# A minibinder for dehydrogenase/reductase SDR family member 11-like

We start with a 67-residue minibinder, modelled with its sixth strand lying alongside a strand of its target, dehydrogenase/reductase SDR family member 11-like from Actinopteri.

The starting design: ENYIVTIDRDDDGRYVLTVRREDSDEPVLTFYFDDPDDVAAFDKDGDRRTVYFRRGGIGFLLVFVED

The target, possibly a single domain of the full protein: TLTWLTAHLLIFSFCSVLGHLVGPVNDVHFYAATKFAVTALTEGLRQELREAKSHIRATSISPGVVDTEFGYRMYSDDPSKAEALYSRHKNLSGLDVAQAVLYVLGAPPHVQIGEILLRPVEQQL

In silico complex, binder last:
Amino acid sequence: TLTWLTAHLLIFSFCSVLGHLVGPVNDVHFYAATKFAVTALTEGLRQELREAKSHIRATSISPGVVDTEFGYRMYSDDPSKAEALYSRHKNLSGLDVAQAVLYVLGAPPHVQIGEILLRPVEQQL
Amino acid sequence: ENYIVTIDRDDDGRYVLTVRREDSDEPVLTFYFDDPDDVAAFDKDGDRRTVYFRRGGIGFLLVFVED
Repeated sequence: TLTWLTAHLLIFSFCSVLGHLVGPVNDVHFYAATKFAVTALTEGLRQELREAKSHIRATSISPGVVDTEFGYRMYSDDPSKAEALYSRHKNLSGLDVAQAVLYVLGAPPHVQIGEILLRPVEQQL
Repeated sequence: ENYIVTIDRDDDGRYVLTVRREDSDEPVLTFYFDDPDDVAAFDKDGDRRTVYFRRGGIGFLLVFVED
């Protein structure tokens, strides 16, 4: 049993679509469907929390492409795929996502930030 | 307002995440997981601040913020 106490409780939901492959993995329909699912689930949580008369807030954070060590290592055995991945435009970093989270955590208690969408400025999709 | 978050196993052997107010036995949220990798708690210096859970392929992060 794990138990602890806090003065405020925030719920985050993240939409993460690993689209580091060239071609159909960048399918906008799959990303759009996933985005709708996250949005609906986040709103459902808000409704449950309101029905329970809770002040817990729920925010959806939906980043675009984020550079991670995992993505680079996944394709290290296929130089052509790794090279295609590395030749893409500048992507978000983990710091960019972390800053969005900190912004939400800093919001006044009466303010519920519904959703933050952040994408590399050069990202086509 | 203080919340208590617990991760336990129920009588059926599923993992159960509950969130409740400190002064209430009625949960605000209750989620069940068959896979122990779909729920985890993280702490820093024994001060638990974050619970990760995954439902329907979507990851969620429950973050505790102090006043």

Binder G59, L61, V63 and V65 form backbone hydrogen bonds with target F14, F12, L10 and H8. Binder I58 and F60 reach a target helix around L41, L62 rests against target L9 and I11, and binder Y3 and R21 meet the target loop around S54. Every structure and outcome here is computed, with each verdict resting on how a prediction model rates the interface and none on an experiment.

Substitutions are always in the binder, and I say "target" whenever residues belong to the other side. We compare each variant with the working design, the best one so far.

1. Y3->R/I4->V/R21->S ranks about the same as the start. R3 pairs with the backbone of target T6 and V4 settles against target T3 and L5, but the contact with target I56 goes, as do the hydrogen bonds from R21. Gains and losses may cancel, and we keep the starting design.

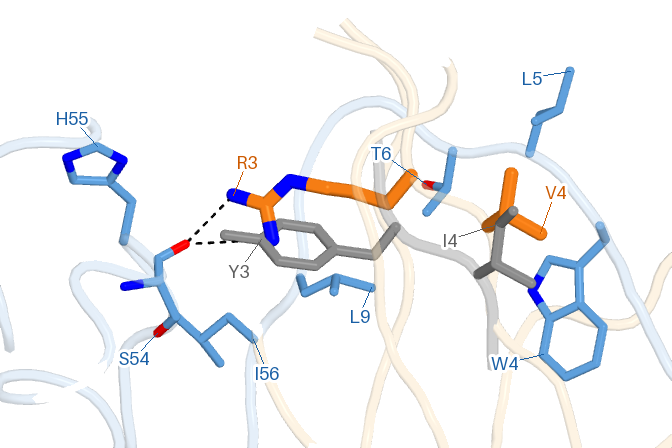
Y3->R/I4->V near target L5, T6, L9 and S54, with old side chains gray, new ones orange and target residues blue. These views use one predicted model apiece and draw its polar contacts as dashes; the text goes by what most predictions agree on, which may be fewer bonds.

2. E22->I/G59->P/F64->A is expected to help, and becomes the working design. Loop residue I22 finds target L5, where glutamate had no steady partner. In the sixth strand, P59 keeps the backbone bond to target F14, and the smaller A64 meets target W4 and T6 in place of L9. Removing the ring may let the target's N-terminal stretch come closer, though we cannot credit any one substitution.

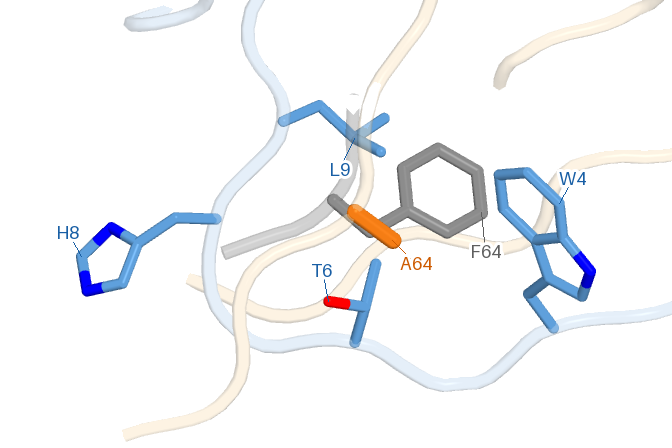
F64->A with target W4, T6, H8 and L9.

3. With I22->L/L61->V/D67->N, the ranking hardly moves. The side chains lose contact with target L5 and F14 and a hydrogen bond to target H8, while binder F53 picks up target I11. Backbone pairing at position 61 survives, which may cushion the losses. Nothing is carried forward.

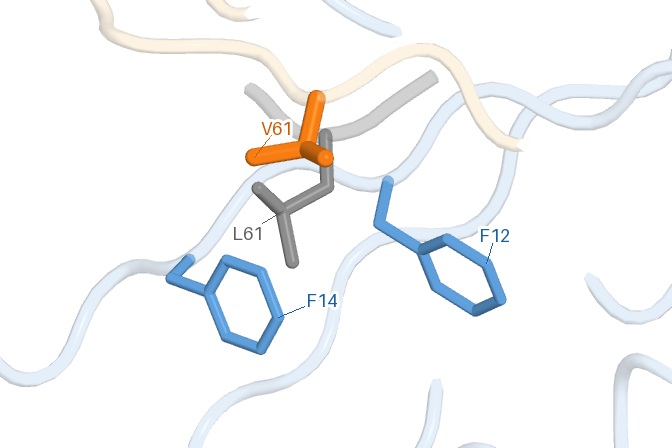
L61->V beside target F12 and F14.

4. V65->Y ranks better. Both residues make the same backbone bonds at the end of the sixth strand, but valine touches target L10, whereas tyrosine spreads across target H8, L9 and L105. Binder I7 also begins pairing with target L2. The broad ring probably covers this surface more fully, and we keep it.

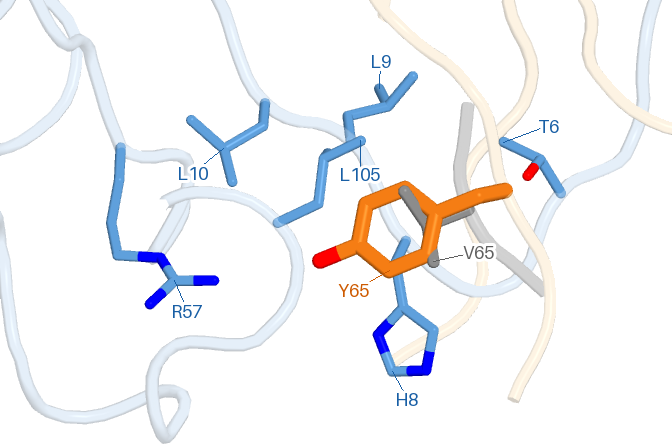
V65->Y among target H8, L9, L10, R57 and L105.

5. E1->F/Y3->R/L62->E is expected to hurt badly and is set aside. The model cannot place this binder reliably, so we have only the old contacts to read: E1 with target H55, Y3 with target H8, L9 and I56, and L62 with target L9 and I11. Putting a charge against that last, hydrophobic pair is one plausible cause.

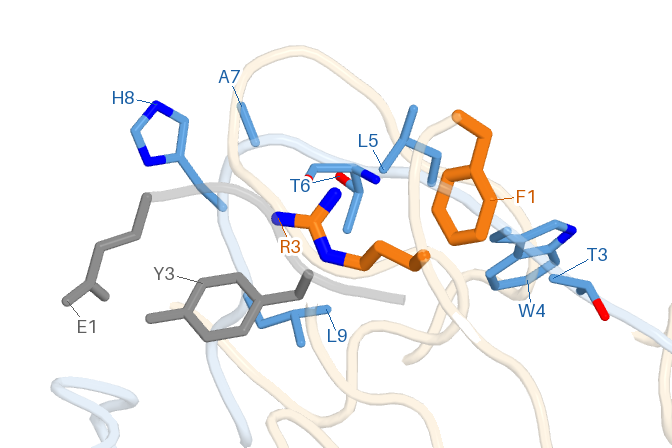
E1->F/Y3->R laid onto the earlier design's pose, beside target T3 through L9.

6. L62->V ranks worse, so leucine stays. Valine still reaches target I11 but no longer target L9, and binder I58 loses target L41. Both side chains are hydrophobic, which suggests that this strand position also needs leucine's length.

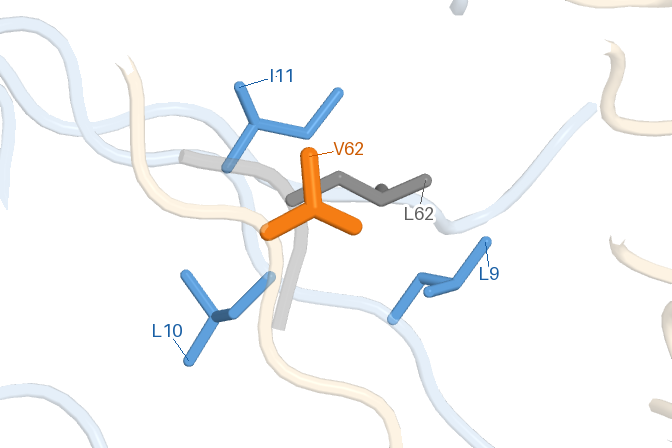
L62->V with target L9, L10 and I11.

7. R21->F/I22->E/F60->W ranks better, and all three go forward. W60 retains target I11, S13 and L45 and adds target L41 and T42, plausibly filling more of the space between strand and helix. F21 trades a hydrogen bond to target K53 for contact with target S54, and the restored E22 touches target L5 as isoleucine did. Tryptophan is a tempting explanation, but this variant does not isolate it.

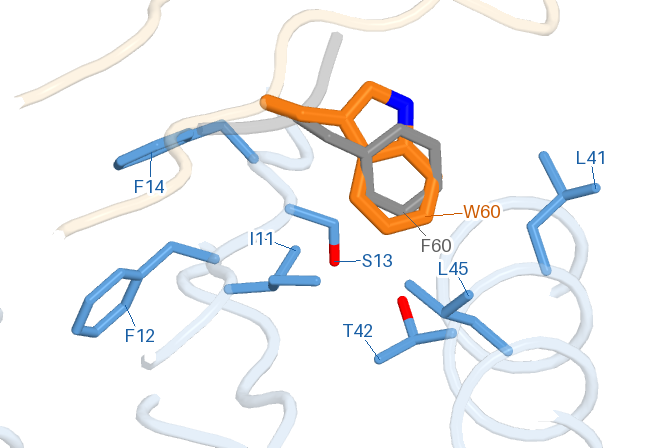
F60->W among target I11, S13, L41, T42 and L45.

8. L29->K/P59->L/V63->I is expected to hurt. In the third strand, K29 leaves target L49 for target L45 and a salt bridge with target E48. L59 adds contact with target F14, and I63 keeps valine's partners. These contacts do not readily explain the drop. The working design stands.

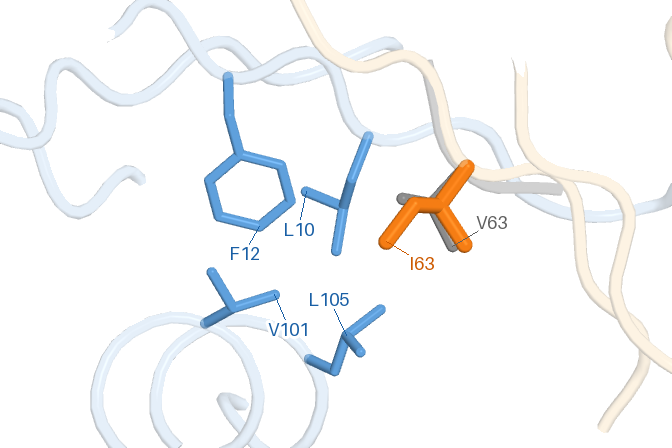
V63->I near target L10, F12, V101 and L105.

9. I7->L/R49->P is expected to help, and we adopt both. L7, in the first strand, holds target L2 just as isoleucine did. Loop residue P49 stays against target W4 but gives up arginine's hydrogen bond to target L5. Meanwhile binder K44 gains contact with target L2 and W4, including a backbone hydrogen bond to the latter. Perhaps proline shapes the loop to suit this stretch, though either substitution could be responsible.

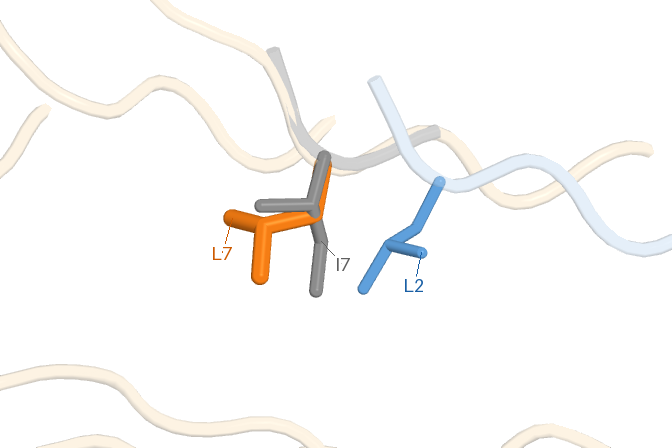
I7->L beside target L2.

10. P49->V/Y65->H ranks far worse and is dropped. V49 still touches target W4. In the working design, Y65 lies against target H8, L10 and L105 and hydrogen bonds to target R57, whereas histidine keeps only the backbone bonds. The smaller, more polar ring probably covers this patch poorly, and losing proline may add to the cost.

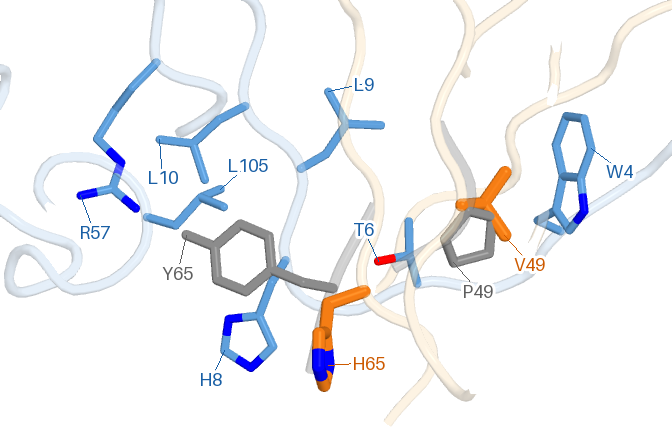
P49->V/Y65->H with target W4, H8, L10, R57 and L105.

11. For K44->G/L62->E/Y65->I, the ranking is far worse, and we keep none of them. No dependable arrangement of the complex emerges. The original residues hold target L2 and W4, target L9 and I11, and the patch around target H8, respectively. Glutamate at 62 again accompanies an unplaceable binder, which makes it a suspect, although it has not been tried alone.

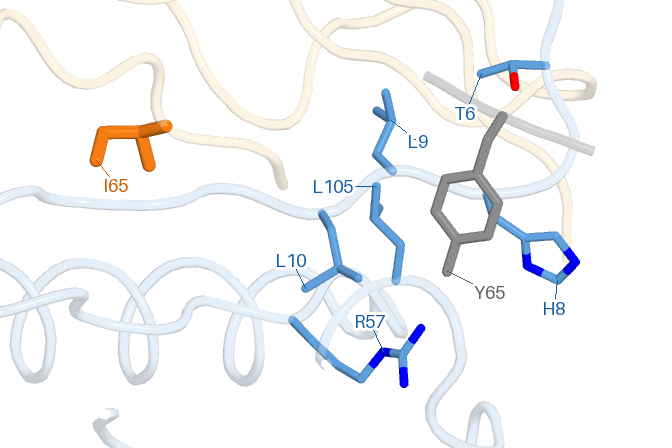
Y65->I laid onto the earlier design's pose, near target H8, L10, R57 and L105.

12. V63->W/E66->S is expected to hurt a great deal. W63 keeps the backbone bond to target L10 and still touches target F12 and L105, while S66 loses the hydrogen bond to target A7. Binder L61 and L29 lose side-chain contact with target F12 and L49, respectively. A bulky ring in the paired strand may disturb the fit around it. We leave both behind.

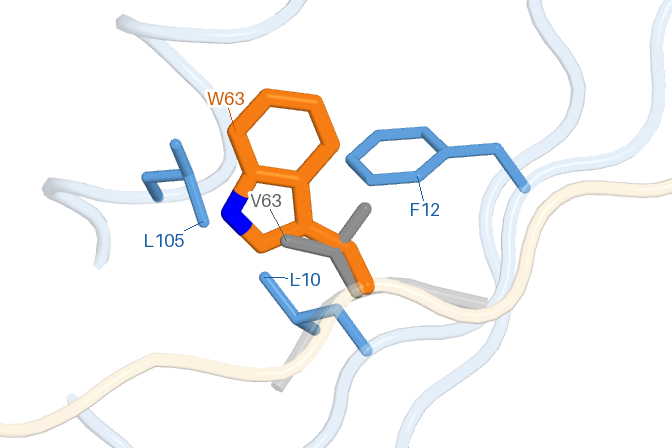
V63->W with target L10, F12 and L105.

13. On its own, Y65->E ranks worse. Glutamate preserves the backbone bonds and the contact with target H8, but loses target L10, L105 and R57. It forms no salt bridge with that arginine, despite the opposite charge. I infer that covering the leucines is part of tyrosine's value, and Y65 stays.

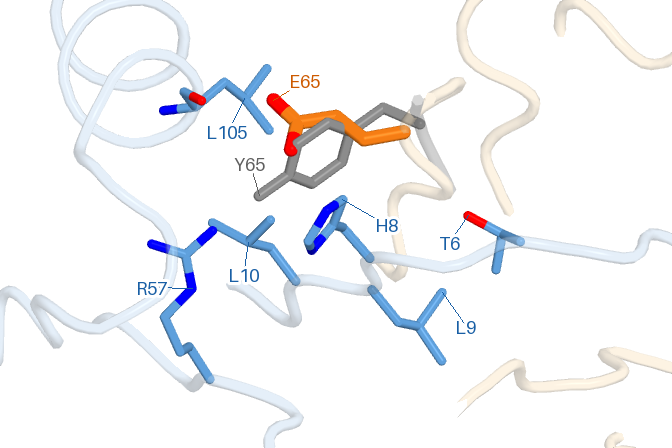
Y65->E among target T6, H8, L10, R57 and L105.

14. F31->M/P49->L/L62->F ranks much worse and is discarded. Position 31 had only a glancing contact with target L45 to lose, L49 still meets target W4, and F62 still meets target L9 and I11. Elsewhere, binder A41 loses target W4, and K44 loses its hydrogen bond there. Crowding at 62 or a looser loop at 49 could contribute, but the contacts do not settle it.

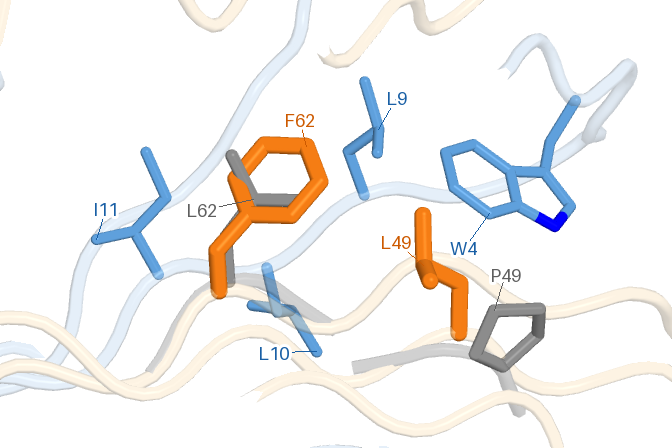
P49->L/L62->F near target W4, L9, L10 and I11.

15. Y3->F/I4->R/V63->W is expected to hurt considerably, so the working design holds. Without a hydroxyl, F3 loses the hydrogen bond to target H55. R4 gains firmer contact with target T3 and L5, while W63 keeps target L105 but loses target F12. Tryptophan at 63 has now accompanied a large drop in different company, which suggests that it is too big.

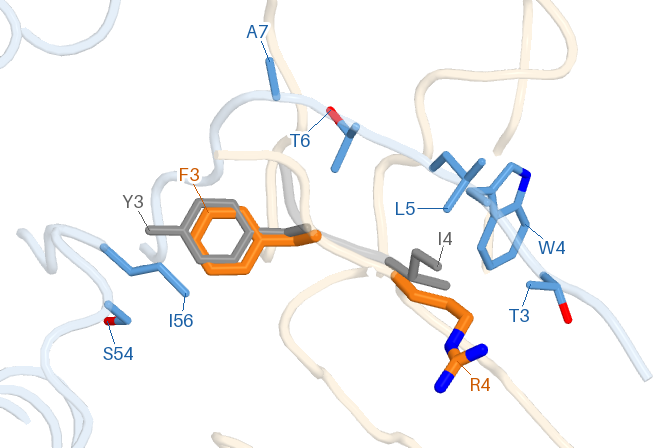
Y3->F/I4->R with target T3, L5, T6, S54 and I56.

16. E66->D leaves the ranking essentially level. The shorter acid still hydrogen bonds to the backbone of target A7, so this loop position seems to accept either length. We stay with E66.

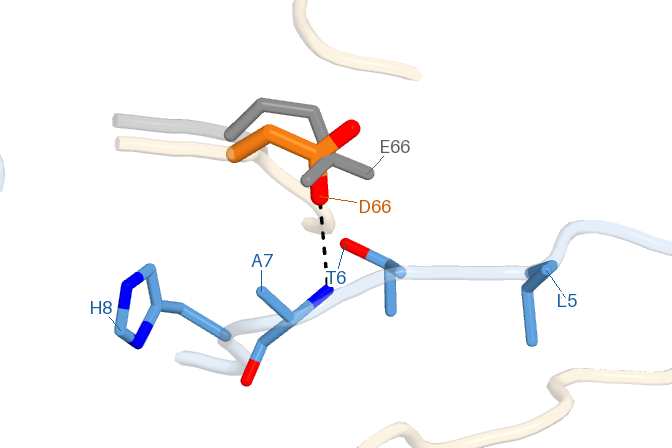
E66->D beside target L5, T6, A7 and H8.

17. G56->W/P59->K/Y65->F ranks worse and is not adopted. W56 leans on target L41 from a loop, and K59 keeps the backbone bond to target F14. F65 still covers target H8, L10 and L105 but lacks the hydrogen bonds to target T6 and R57. Binder K44 also lets go of target L2 and W4. Tyrosine's hydroxyl may matter, although the other substitutions cloud that inference.

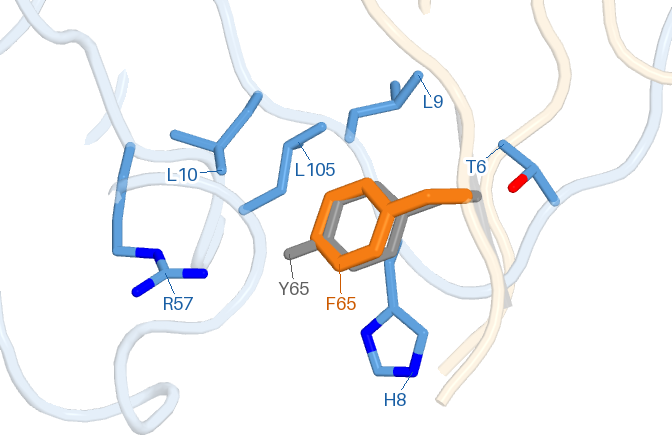
Y65->F among target T6, H8, L10, R57 and L105.

18. W60->S ranks far worse. Tryptophan spans target I11, S13, L41, T42 and L45, while serine merely grazes the target strand and misses the helix. Binder K44 loses its contacts too. A small polar side chain probably leaves this hydrophobic space unfilled, and we retain W60.

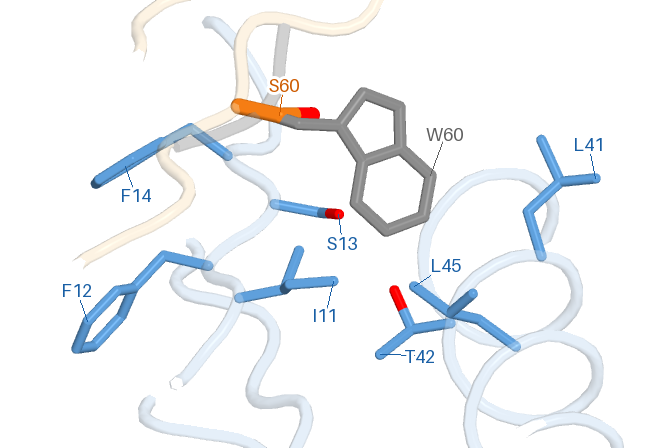
W60->S with target I11, S13, L41, T42 and L45.

The best design overall comes from variant 9 and carries I7->L/R21->F/R49->P/G59->P/F60->W/F64->A/V65->Y, with position 22 back at its original glutamate. It ranks far better than the start, and its interface is predicted with confidence.

The final design: ENYIVTLDRDDDGRYVLTVRFEDSDEPVLTFYFDDPDDVAAFDKDGDRPTVYFRRGGIPWLLVAYED

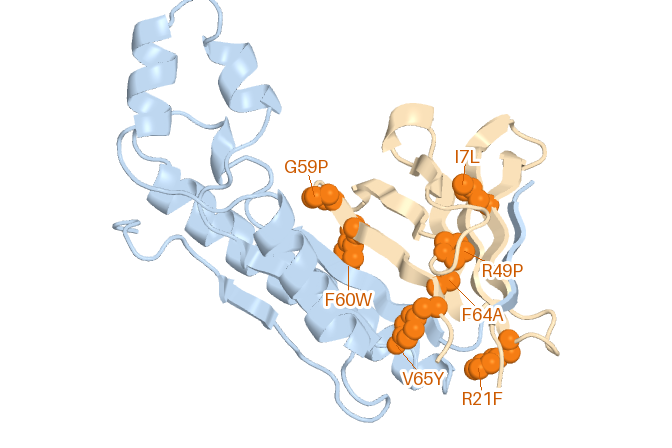
The whole final complex, with the target pale blue, the binder pale orange and side chains that differ from the start as orange spheres.

So what does this target want? The predictions favor backbone pairing along its N-terminal stretch, with binder positions 3, 5 and 7 against target T6, W4 and L2, and positions 59, 61, 63 and 65 against target F14, F12, L10 and H8.

The clearest side-chain preferences come from single substitutions. Position 60 favors a large aromatic, here tryptophan, bridging the target's strand and helix. Position 62 favors leucine, long enough to reach both target L9 and I11. Position 65 favors tyrosine, with a ring for target H8, L10 and L105 and a hydroxyl for target R57. Compact V63 and A64, along with L7 and P49 near target L2 and W4, also appear suitable, though that evidence comes from combined substitutions.

The predictions argue against a small polar residue at 60, a shorter one at 62 and an acid at 65. Less certainly, they disfavor charge or a ring at 62, extra bulk at 63 and the other replacements tried for Y65. Several lower-ranked variants keep the backbone pairing at the substituted position, so a favored design needs side chains that fit as well as strands that pair.